The surface this nanobody covers on its target, a GCN5-related N-acetyltransferase from Burkholderia, is made of a loop and strand near the N-terminus, a neighbouring strand, and one face of a helix with the loop leading into it.

Target sequence: MTSGDPLFTIASIDAAQTHPLRAAILLNGDLNACELAGDHAPTTLHVGVRDGRSNIVAVASLCEELRDDDPARPAWRLRGMAVDPTVRGMGFGRVLVQVCVRHAQAHGAALVWCTAREVAYRFYEKLGFTADGEMVTMPGRTDTAFYVMRRYIDRHSPAA

Starting nanobody (VHH) sequence: QVQLVESGGGVVQPGRSLRLSCAASGFTSDTLIIGWYRQAPGKQRELVASIFIITGYKNYADSVKGRFTISRDNSKNTMYLQMNSLKPEDTAVYYCATTLLSLRGIDTYWGQGTQVTVSS

Backbone model:
């Protein structure tokens, strides 16, 4: 092998560019189910990490989506988080979350929220998200439970 | 907008060292990656070394691993590339670059470049 460690970059990407990794990691390979609500909204950010061969190896998406229980508070939803197993442990999930949080803050968000399965709870907790309460199920996904987790944005703080 | 100015290039013999500097008008909390690229005559620009600011993770191209070191001095808004054990194959224009989060998304900004020539 003539190449060593992959060289990684980060960039804004199109919604369609998120689909392969969303399908592989989140949707059991189903490319027809990759579209998420909010993917094409004018303010939505899709972000990807590329390896040295320009393959996208981690993705996340951030869209405006208010909470039903607090519709007066500007809220942005983090979703579609997927990291290729071959690059897990390199901190890319943390990078993507923090980029999304900073983007939401720059756009006046009061909070960022996500749905997190139990295995991801500590990951988001370490990044400043707090669970609303007990795990819940989604309509149509009764075999899957998740936390609704929120990170409140201090709009008086400089971007960090 | 970020302005980047490279310095420290020159002509040196194989096996010698050079230190490149990149002065920035300002690295901010919006800075995601800082790095060095190079472009040899007739070749595509390639990433040489970079730092992911949030994690501190450093990338190096295989061809420079163990010889080059990227570093940053936050107090001076300056990035460095220490280049040791230089080879003729390292001859290129070296560009510093920074990737930033802006209101429109993620963008990369480039310096003007500095020539490094390694010849016997």
């Amino acid at each position: 092998m003539t190449s060593g460690d992959p060289l990684f970059t980060i960039a804004s990407i199109d919604a369609a560019q998120t689909h392969p990794l969303r399908a592989a990691i989140l949707l059991n390979g189903d490319l027809n189910a990759c579209e998420l609500a909010g993917d094409h909204a004018p303010t939505t950010l899709h972000v990807g990490v590329r390896d040295g061969r320009s393959n996208i190896v981690a993705v996340a998406s951030l869209c405006e989506e208010l909470r039903d229980d607090d519709p007066a508070r500007p809220a942005w939803r983090l979703r579609g988080m997927a990291v290729d197993p071959t690059v897990r442990g390199m901190g890319f999930g943390r990078v993507l979350v923090q980029v999304c949080v900073r983007h939401a803050q720059a756009h006046g968000a009061a909070l960022v929220w996500c749905t997190a399965r139990e295995v991801a709870y500590r990951f988001y907790e370490k990044l400043g998200f707090t669970a609303d309460g007990e795990m819940v199920t989604m309509p149509g996904r009764t075999d899957t439970a998740f936390y609704v987790m929120r990170r409140y944005i201090d709009r008086h703080s400089p971007a960090a | 907008q970020v302005q980047l100015v490279e310095s420290g290039g020159g002509v040196v013999q194989p096996g010698r060292s050079l230190r490149l500097s990149c002065a920035a008008s300002g690295f901010t909390s919006d800075t995601l990656i800082i790095g060095w690229y190079r472009q040899a005559p007739g070749k595509q620009r390639e990433l040489v070394a970079s730092i992911f600011i949030i994690t501190g993770y450093k990338n190096y191209a295989d061809s420079v691993k163990g010889r080059f070191t990227i570093s940053r001095d936050n107090s001076k808004n300056t990035m460095y590339l220490q280049m040791n054990s230089l080879k003729p194959e390292d001859t290129a224009v070296y560009y510093c670059a920074t990737t930033l989060l802006s209101l429109r998304g993620i963008d990369t900004y480039w310096g003007q470049g500095t020539q490094v020539t390694v010849s016997s």

Residues are numbered sequentially along each chain, with no antibody numbering scheme. Nothing here is measured: the structures are predicted, and each outcome comes from comparing computed interfaces. Every mutant is made from, and judged against, the best design so far, called the template.

## Mutant 1: S29G and I54L

The binder's Ser29, in CDR1, only grazes target Arg102 and Ala160, while its Ile54, in CDR2, rests against Val95 and Gln98 of the target helix. Does binding rise after S29G and I54L?

No, it is predicted to fall, and the starting design remains the template. Gly29 has no steady contact, and Leu54 keeps target Val95 but loses Gln98, although binder Asn59 picks up target Pro6. Leucine's differently placed branch may fit the helix less well, or glycine may loosen CDR1.

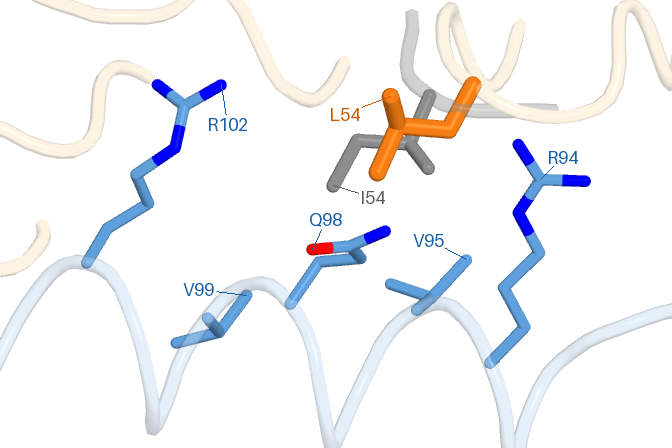
The I54L edit, with the old side chain in gray, the new one in orange, and target residues including Val95, Gln98 and Arg102 in blue. Each close-up shows one of several predicted models, with close polar atoms joined by dashes; a bond that most other predictions lack is treated as absent in the text.

## Mutant 2: I54L and L103R

Binder Ile54 lies on target Val95 and Gln98, and Leu103 of CDR3 meets target Ala106 farther along the same helix. Does the I54L and L103R mutant enhance binding?

No, it reduces predicted binding, and both edits are dropped. The nanobody cannot be placed reliably, so its new contacts are unknown. Arginine may be a poor partner for a small nonpolar alanine, but I54L, shared with the previous mutant, could also be responsible.

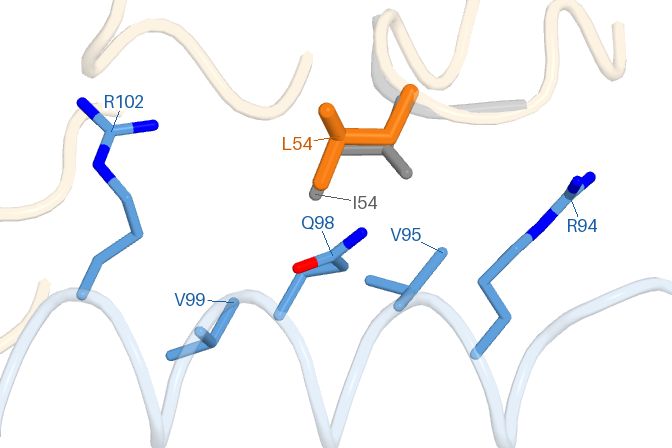
The I54L edit beside target Arg94, Val95, Gln98, Val99 and Arg102.

## Mutant 3: F52V and I106V

Phe52 of CDR2 sits against target Phe8, Thr9 and Phe92. Ile106 of CDR3 contacts target Ile10, Ala11 and Val47, and its backbone hydrogen-bonds to target Ser12. Do F52V and I106V compromise recognition of the target?

Yes, modelled recognition is severely compromised, and the template stands. No dependable binding arrangement emerges. Both edits shrink hydrophobic side chains, which probably leaves gaps along the target strand, though their costs cannot be separated.

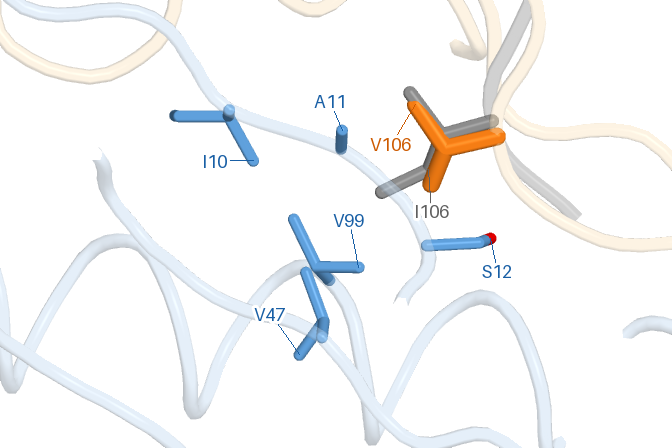
The I106V edit with target Ile10, Ala11, Ser12 and Val47.

## Mutant 4: F52I

Here only binder Phe52 changes, the residue whose ring meets target Phe8, Thr9 and Phe92. Does binding rise after F52I?

No, predicted binding falls steeply, so phenylalanine stays. The modelled complex is too uncertain to show contacts. Because this edit comes alone and isoleucine is also nonpolar, hydrophobicity by itself appears insufficient. The position probably needs the reach and flat face of a ring near the target's two phenylalanines.

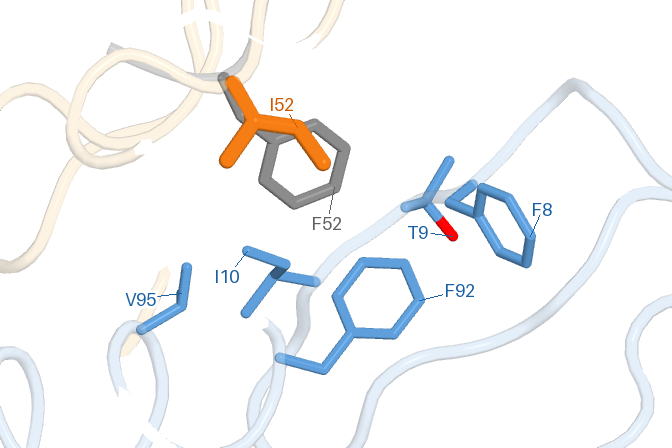
The F52I edit among target Phe8, Thr9, Ile10, Phe92 and Val95.

## Mutant 5: I33R, F52Y and T55V

In the binder, Ile33 touches target Thr9 and Ile10, Phe52 touches target Phe8, Thr9 and Phe92, and Thr55 lies over target Gly91. Does combining I33R, F52Y and T55V enhance binding?

No, computed binding is greatly reduced, and none of the edits is kept. The nanobody's position becomes unclear. A charge beside target Ile10 or a hydroxyl among aromatic rings could be costly to bury, and a contribution from T55V cannot be excluded.

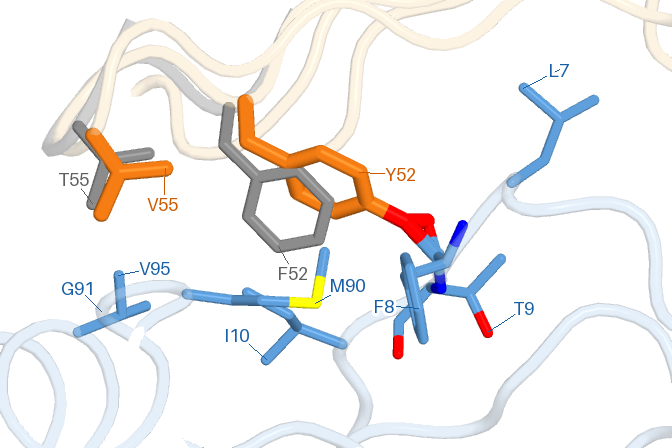
The F52Y and T55V edits near target Phe8, Thr9, Met90 and Gly91.

## Mutant 6: L32Y and F52Y

Binder Leu32 spans Ile10 on the target strand and Val99 on its helix, while binder Phe52 covers target Phe8, Thr9 and Phe92. Do L32Y and F52Y compromise recognition?

Yes, recognition is predicted to suffer badly, and the template is unchanged. There is no trustworthy placement to inspect. Both tyrosines add size and polarity to a largely nonpolar area, which may crowd it. Both mutants carrying F52Y fare very poorly, but neither isolates that edit.

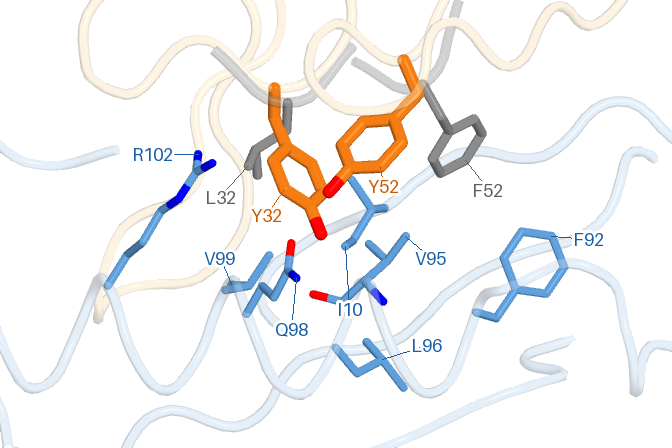
The F52Y and L32Y edits, laid onto the template's pose, with target Ile10, Phe92, Val95 and Val99.

## Mutant 7: I33L, G105Y and I106L

Binder Ile33 lies on target Thr9 and Ile10, and Gly105 of CDR3 just brushes target Ser12 and Leu45. Its neighbour Ile106 covers target Ile10, Ala11 and Val47, with a backbone hydrogen bond to Ser12. Does binding rise after I33L, G105Y and I106L?

Yes, it is predicted to rise, and this mutant becomes the template. Both leucines keep their predecessors' contacts, and Tyr105 settles against target Ser12. Elsewhere in the binder, Leu103 shifts from target Ala106 to His107, Arg104 gains a hydrogen bond to the backbone of target Pro42, and Leu32 loses target Ile10. CDR3 may now sit more snugly, but no single edit can take the credit.

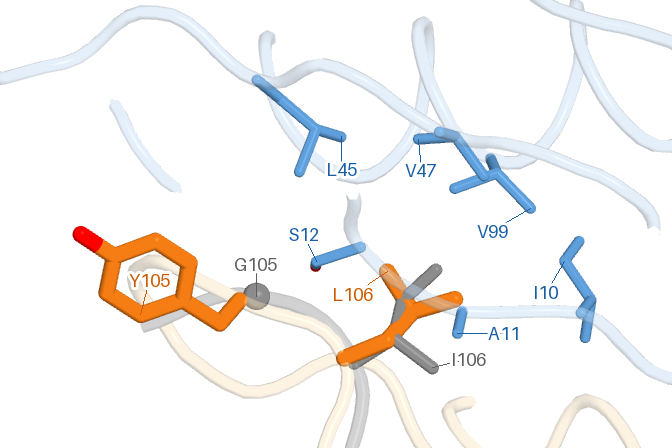
The I106L and G105Y edits with target Ile10, Ala11, Ser12, Leu45 and Val47.

## Mutant 8: L101R, L103F and L106N

Within CDR3, Leu101 lies on target Val99, Arg102 and His103. Binder Leu103 touches target His107 and hydrogen-bonds through its backbone to both histidines, while binder Leu106 covers target Ile10, Ala11 and Val47 and bonds to Ser12. Does the L101R, L103F and L106N mutant enhance binding?

No, it sharply reduces expected binding, and the leucines stay. The prediction yields no reliable complex. Putting charged and polar groups at positions 101 and 106 probably undermines the loop's hydrophobic grip on helix and strand, while the effect of Phe103 is unknown.

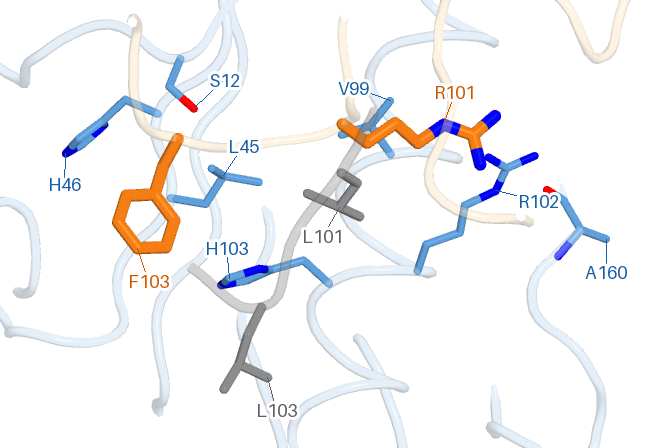
The L101R and L103F edits, overlaid on the template's pose, with target Leu45, Val99, Arg102 and His103.

## Mutant 9: L33I, I54L and R104T

Binder Leu33 contacts target Thr9 and Ile10, and binder Ile54 now reaches target Arg102 as well as Val95 and Gln98. Arg104 of CDR3 bonds to the backbone of target Pro42. Do L33I, I54L and R104T compromise recognition?

Yes, predicted recognition is heavily compromised, and the template holds. The binding geometry is too doubtful to interpret. Threonine is probably too short to replace arginine's hydrogen bond, and I54L again appears in a weaker mutant, although always alongside other edits.

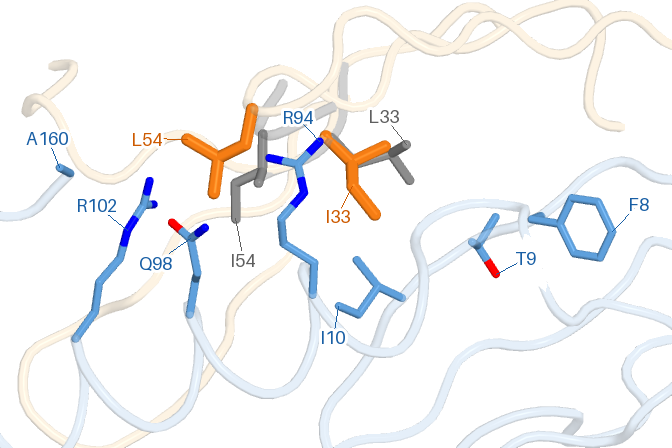
The I54L and L33I edits, placed on the template's pose, with target Thr9, Ile10, Gln98 and Arg102.

## Mutant 10: F52I

In the current template, binder Phe52 is surrounded by target Phe8, Thr9, Ile10, Phe92 and Val95. Does binding rise after F52I in this setting?

No, computed binding falls a long way, and Phe52 is retained. As in mutant 4, the nanobody finds no convincing position. The same result on two templates strengthens the inference that the ring fills a space between strand and helix that a smaller, branched side chain cannot.

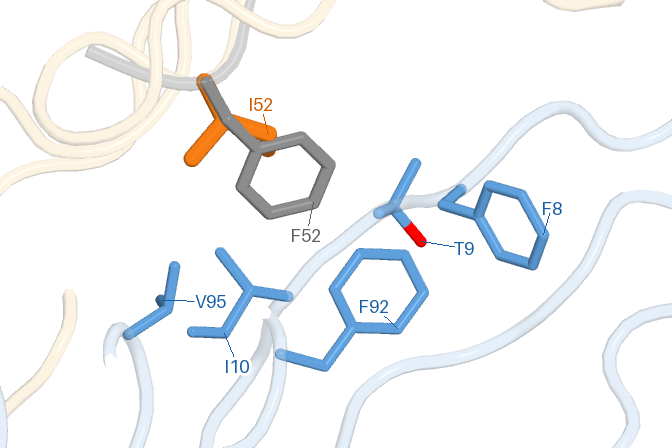
The F52I edit, superimposed on the template's pose, with target Phe8, Thr9, Ile10, Phe92 and Val95.

## Mutant 11: Y105G

Binder Tyr105, introduced in mutant 7, leans on target Ser12. Does Y105G, which restores the original glycine, enhance binding?

Yes, it enhances predicted binding, and this mutant is the new template. Gly105 only skims target Ser12, Leu45 and His103. Binder Leu103 regains target Ala106, while binder Arg104 loses its bond to target Pro42. Glycine's small size or backbone freedom may help the flanking leucines settle. The gain in mutant 7 therefore seems to come from I33L, I106L or both, showing that an improved mutant can carry an unhelpful edit.

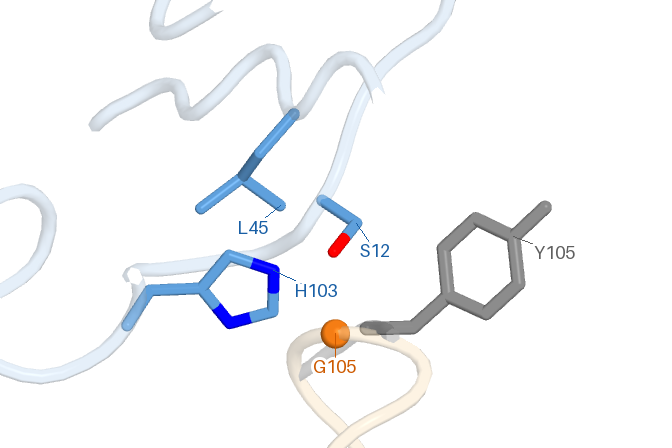
The Y105G edit next to target Ser12, Leu45 and His103.

## Mutant 12: L33T and S102T

Binder Leu33 rests on target Thr9 and Ile10, and Ser102 of CDR3 makes only glancing contact with target His103. Do L33T and S102T compromise recognition?

No, modelled recognition improves, and both threonines enter the template. Thr33 scarcely reaches target Ile10, Thr102 remains at the fringe of target His103, and binder Asp62 loses its contact with target Ser3. These contacts do not explain the gain, and either edit could be behind it.

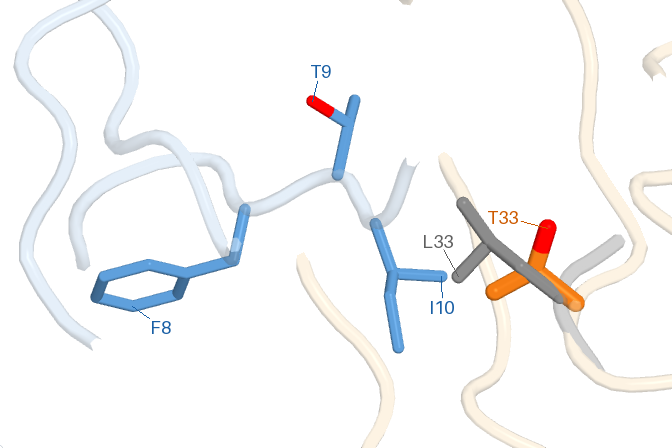
The L33T edit alongside target Phe8, Thr9 and Ile10.

## Mutant 13: G105I

Binder Gly105 passes close to target Ser12, Leu45 and His103 with hardly any contact. Does binding rise after G105I?

No, it is predicted to fall sharply, so glycine stays. Ile105 does press against target Ser12, as tyrosine does in mutant 7, yet both compare poorly with glycine. A bulky side chain here probably disturbs the shape or seating of CDR3, costing more than the added contact returns.

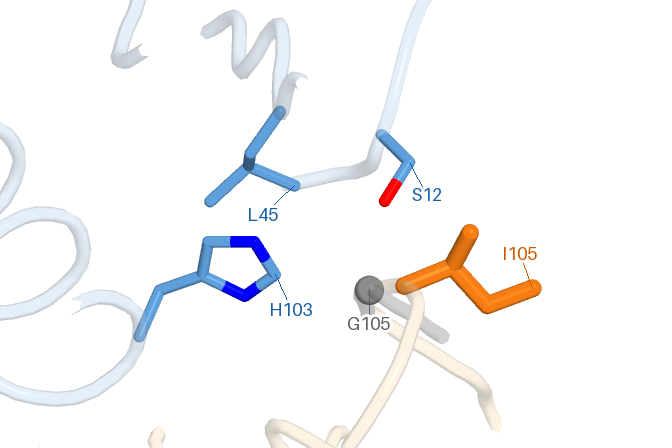
The G105I edit with target Ser12, Leu45 and His103.

## Mutant 14: Y57R

Tyr57 of CDR2 lies across target Phe8 and Met90. Does the Y57R mutant enhance binding?

No, it reduces computed binding, and the template keeps tyrosine. Arg57 holds on to target Met90 but loses Phe8, and binder Asn59 loses its hydrogen bond to the Phe8 backbone. Binder Phe52 gains target Val95 and binder Lys65 bonds to the backbone of target Asp5, without making up the difference. The tyrosine ring likely steadies this edge of CDR2 against the target's N-terminal loop.

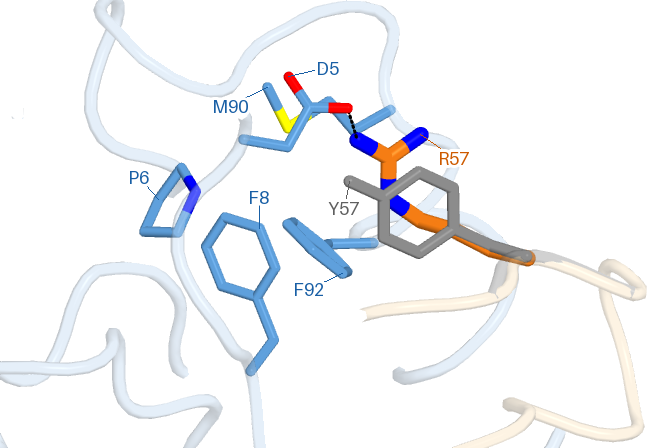
The Y57R edit near target Asp5, Phe8, Met90 and Phe92.

## Mutant 15: S29F, F52V and T55D

The backbone of binder Ser29 now hydrogen-bonds to target Arg102. Binder Phe52 contacts target Phe8, Thr9, Ile10 and Phe92, and binder Thr55 sits on target Gly91. Do S29F, F52V and T55D compromise recognition?

Yes, recognition is expected to be far poorer, and the edits are discarded. The complex cannot be modelled with confidence. Losing the ring at position 52 is a likely cause, given the F52I results, though added bulk at 29 and a charge at 55 may contribute.

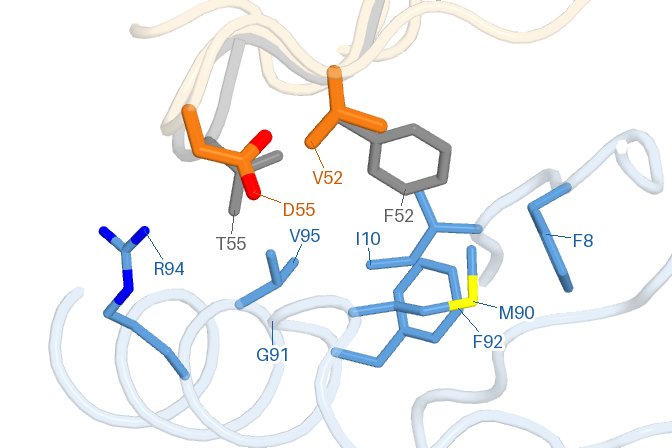
The F52V and T55D edits, laid onto the template's pose, with target Phe8, Ile10, Gly91 and Phe92.

## What this target wants from a binder

The best design is mutant 12, which is predicted to bind far better than the starting nanobody and differs from it by I33T, S102T and I106L.

Final sequence: QVQLVESGGGVVQPGRSLRLSCAASGFTSDTLTIGWYRQAPGKQRELVASIFIITGYKNYADSVKGRFTISRDNSKNTMYLQMNSLKPEDTAVYYCATTLLTLRGLDTYWGQGTQVTVSS

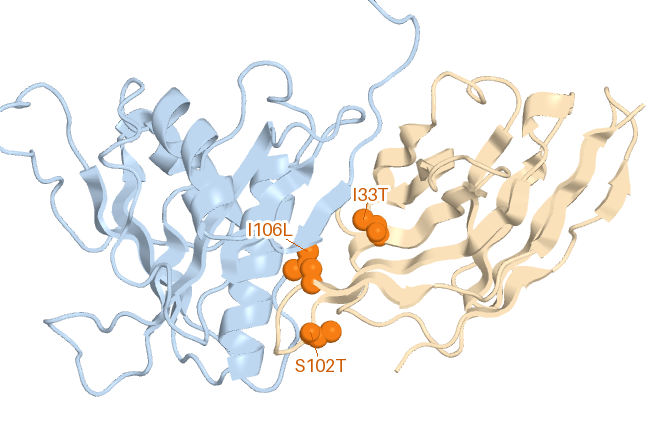
The whole final complex, with the target in pale blue, the binder in pale orange, and the side chains that differ from the start as orange spheres.

The predictions favor a mostly hydrophobic interface with two aromatic residues in CDR2. Phenylalanine at binder position 52 has the strongest support, lying against target Phe8, Thr9, Ile10 and Phe92, and tyrosine at 57 is preferred to arginine over target Phe8 and Met90.

Aliphatic side chains cover much of the rest, although their support comes from contacts and combined edits. Binder Leu32, Ile54, Leu101 and Leu103 line the target helix from Val95 to His107, and binder Leu106 covers the target strands at Ile10, Ala11 and Val47. Polar links complete the site: binder Asn59 bonds to the backbone of target Phe8, binder Lys65 forms a salt bridge with target Asp5, and the binder's backbone at 29, 103 and 106 bonds to target Arg102, His107 and Ser12, respectively.

Small residues suit other binder positions, with glycine favored at 105 and threonines favored as a pair at 33 and 102. The predictions argue against removing either CDR2 ring or adding bulk at 105, even when that creates a contact. More tentatively, they disfavor leucine at 54, tyrosine at 52, and charged or polar replacements for the CDR3 leucines.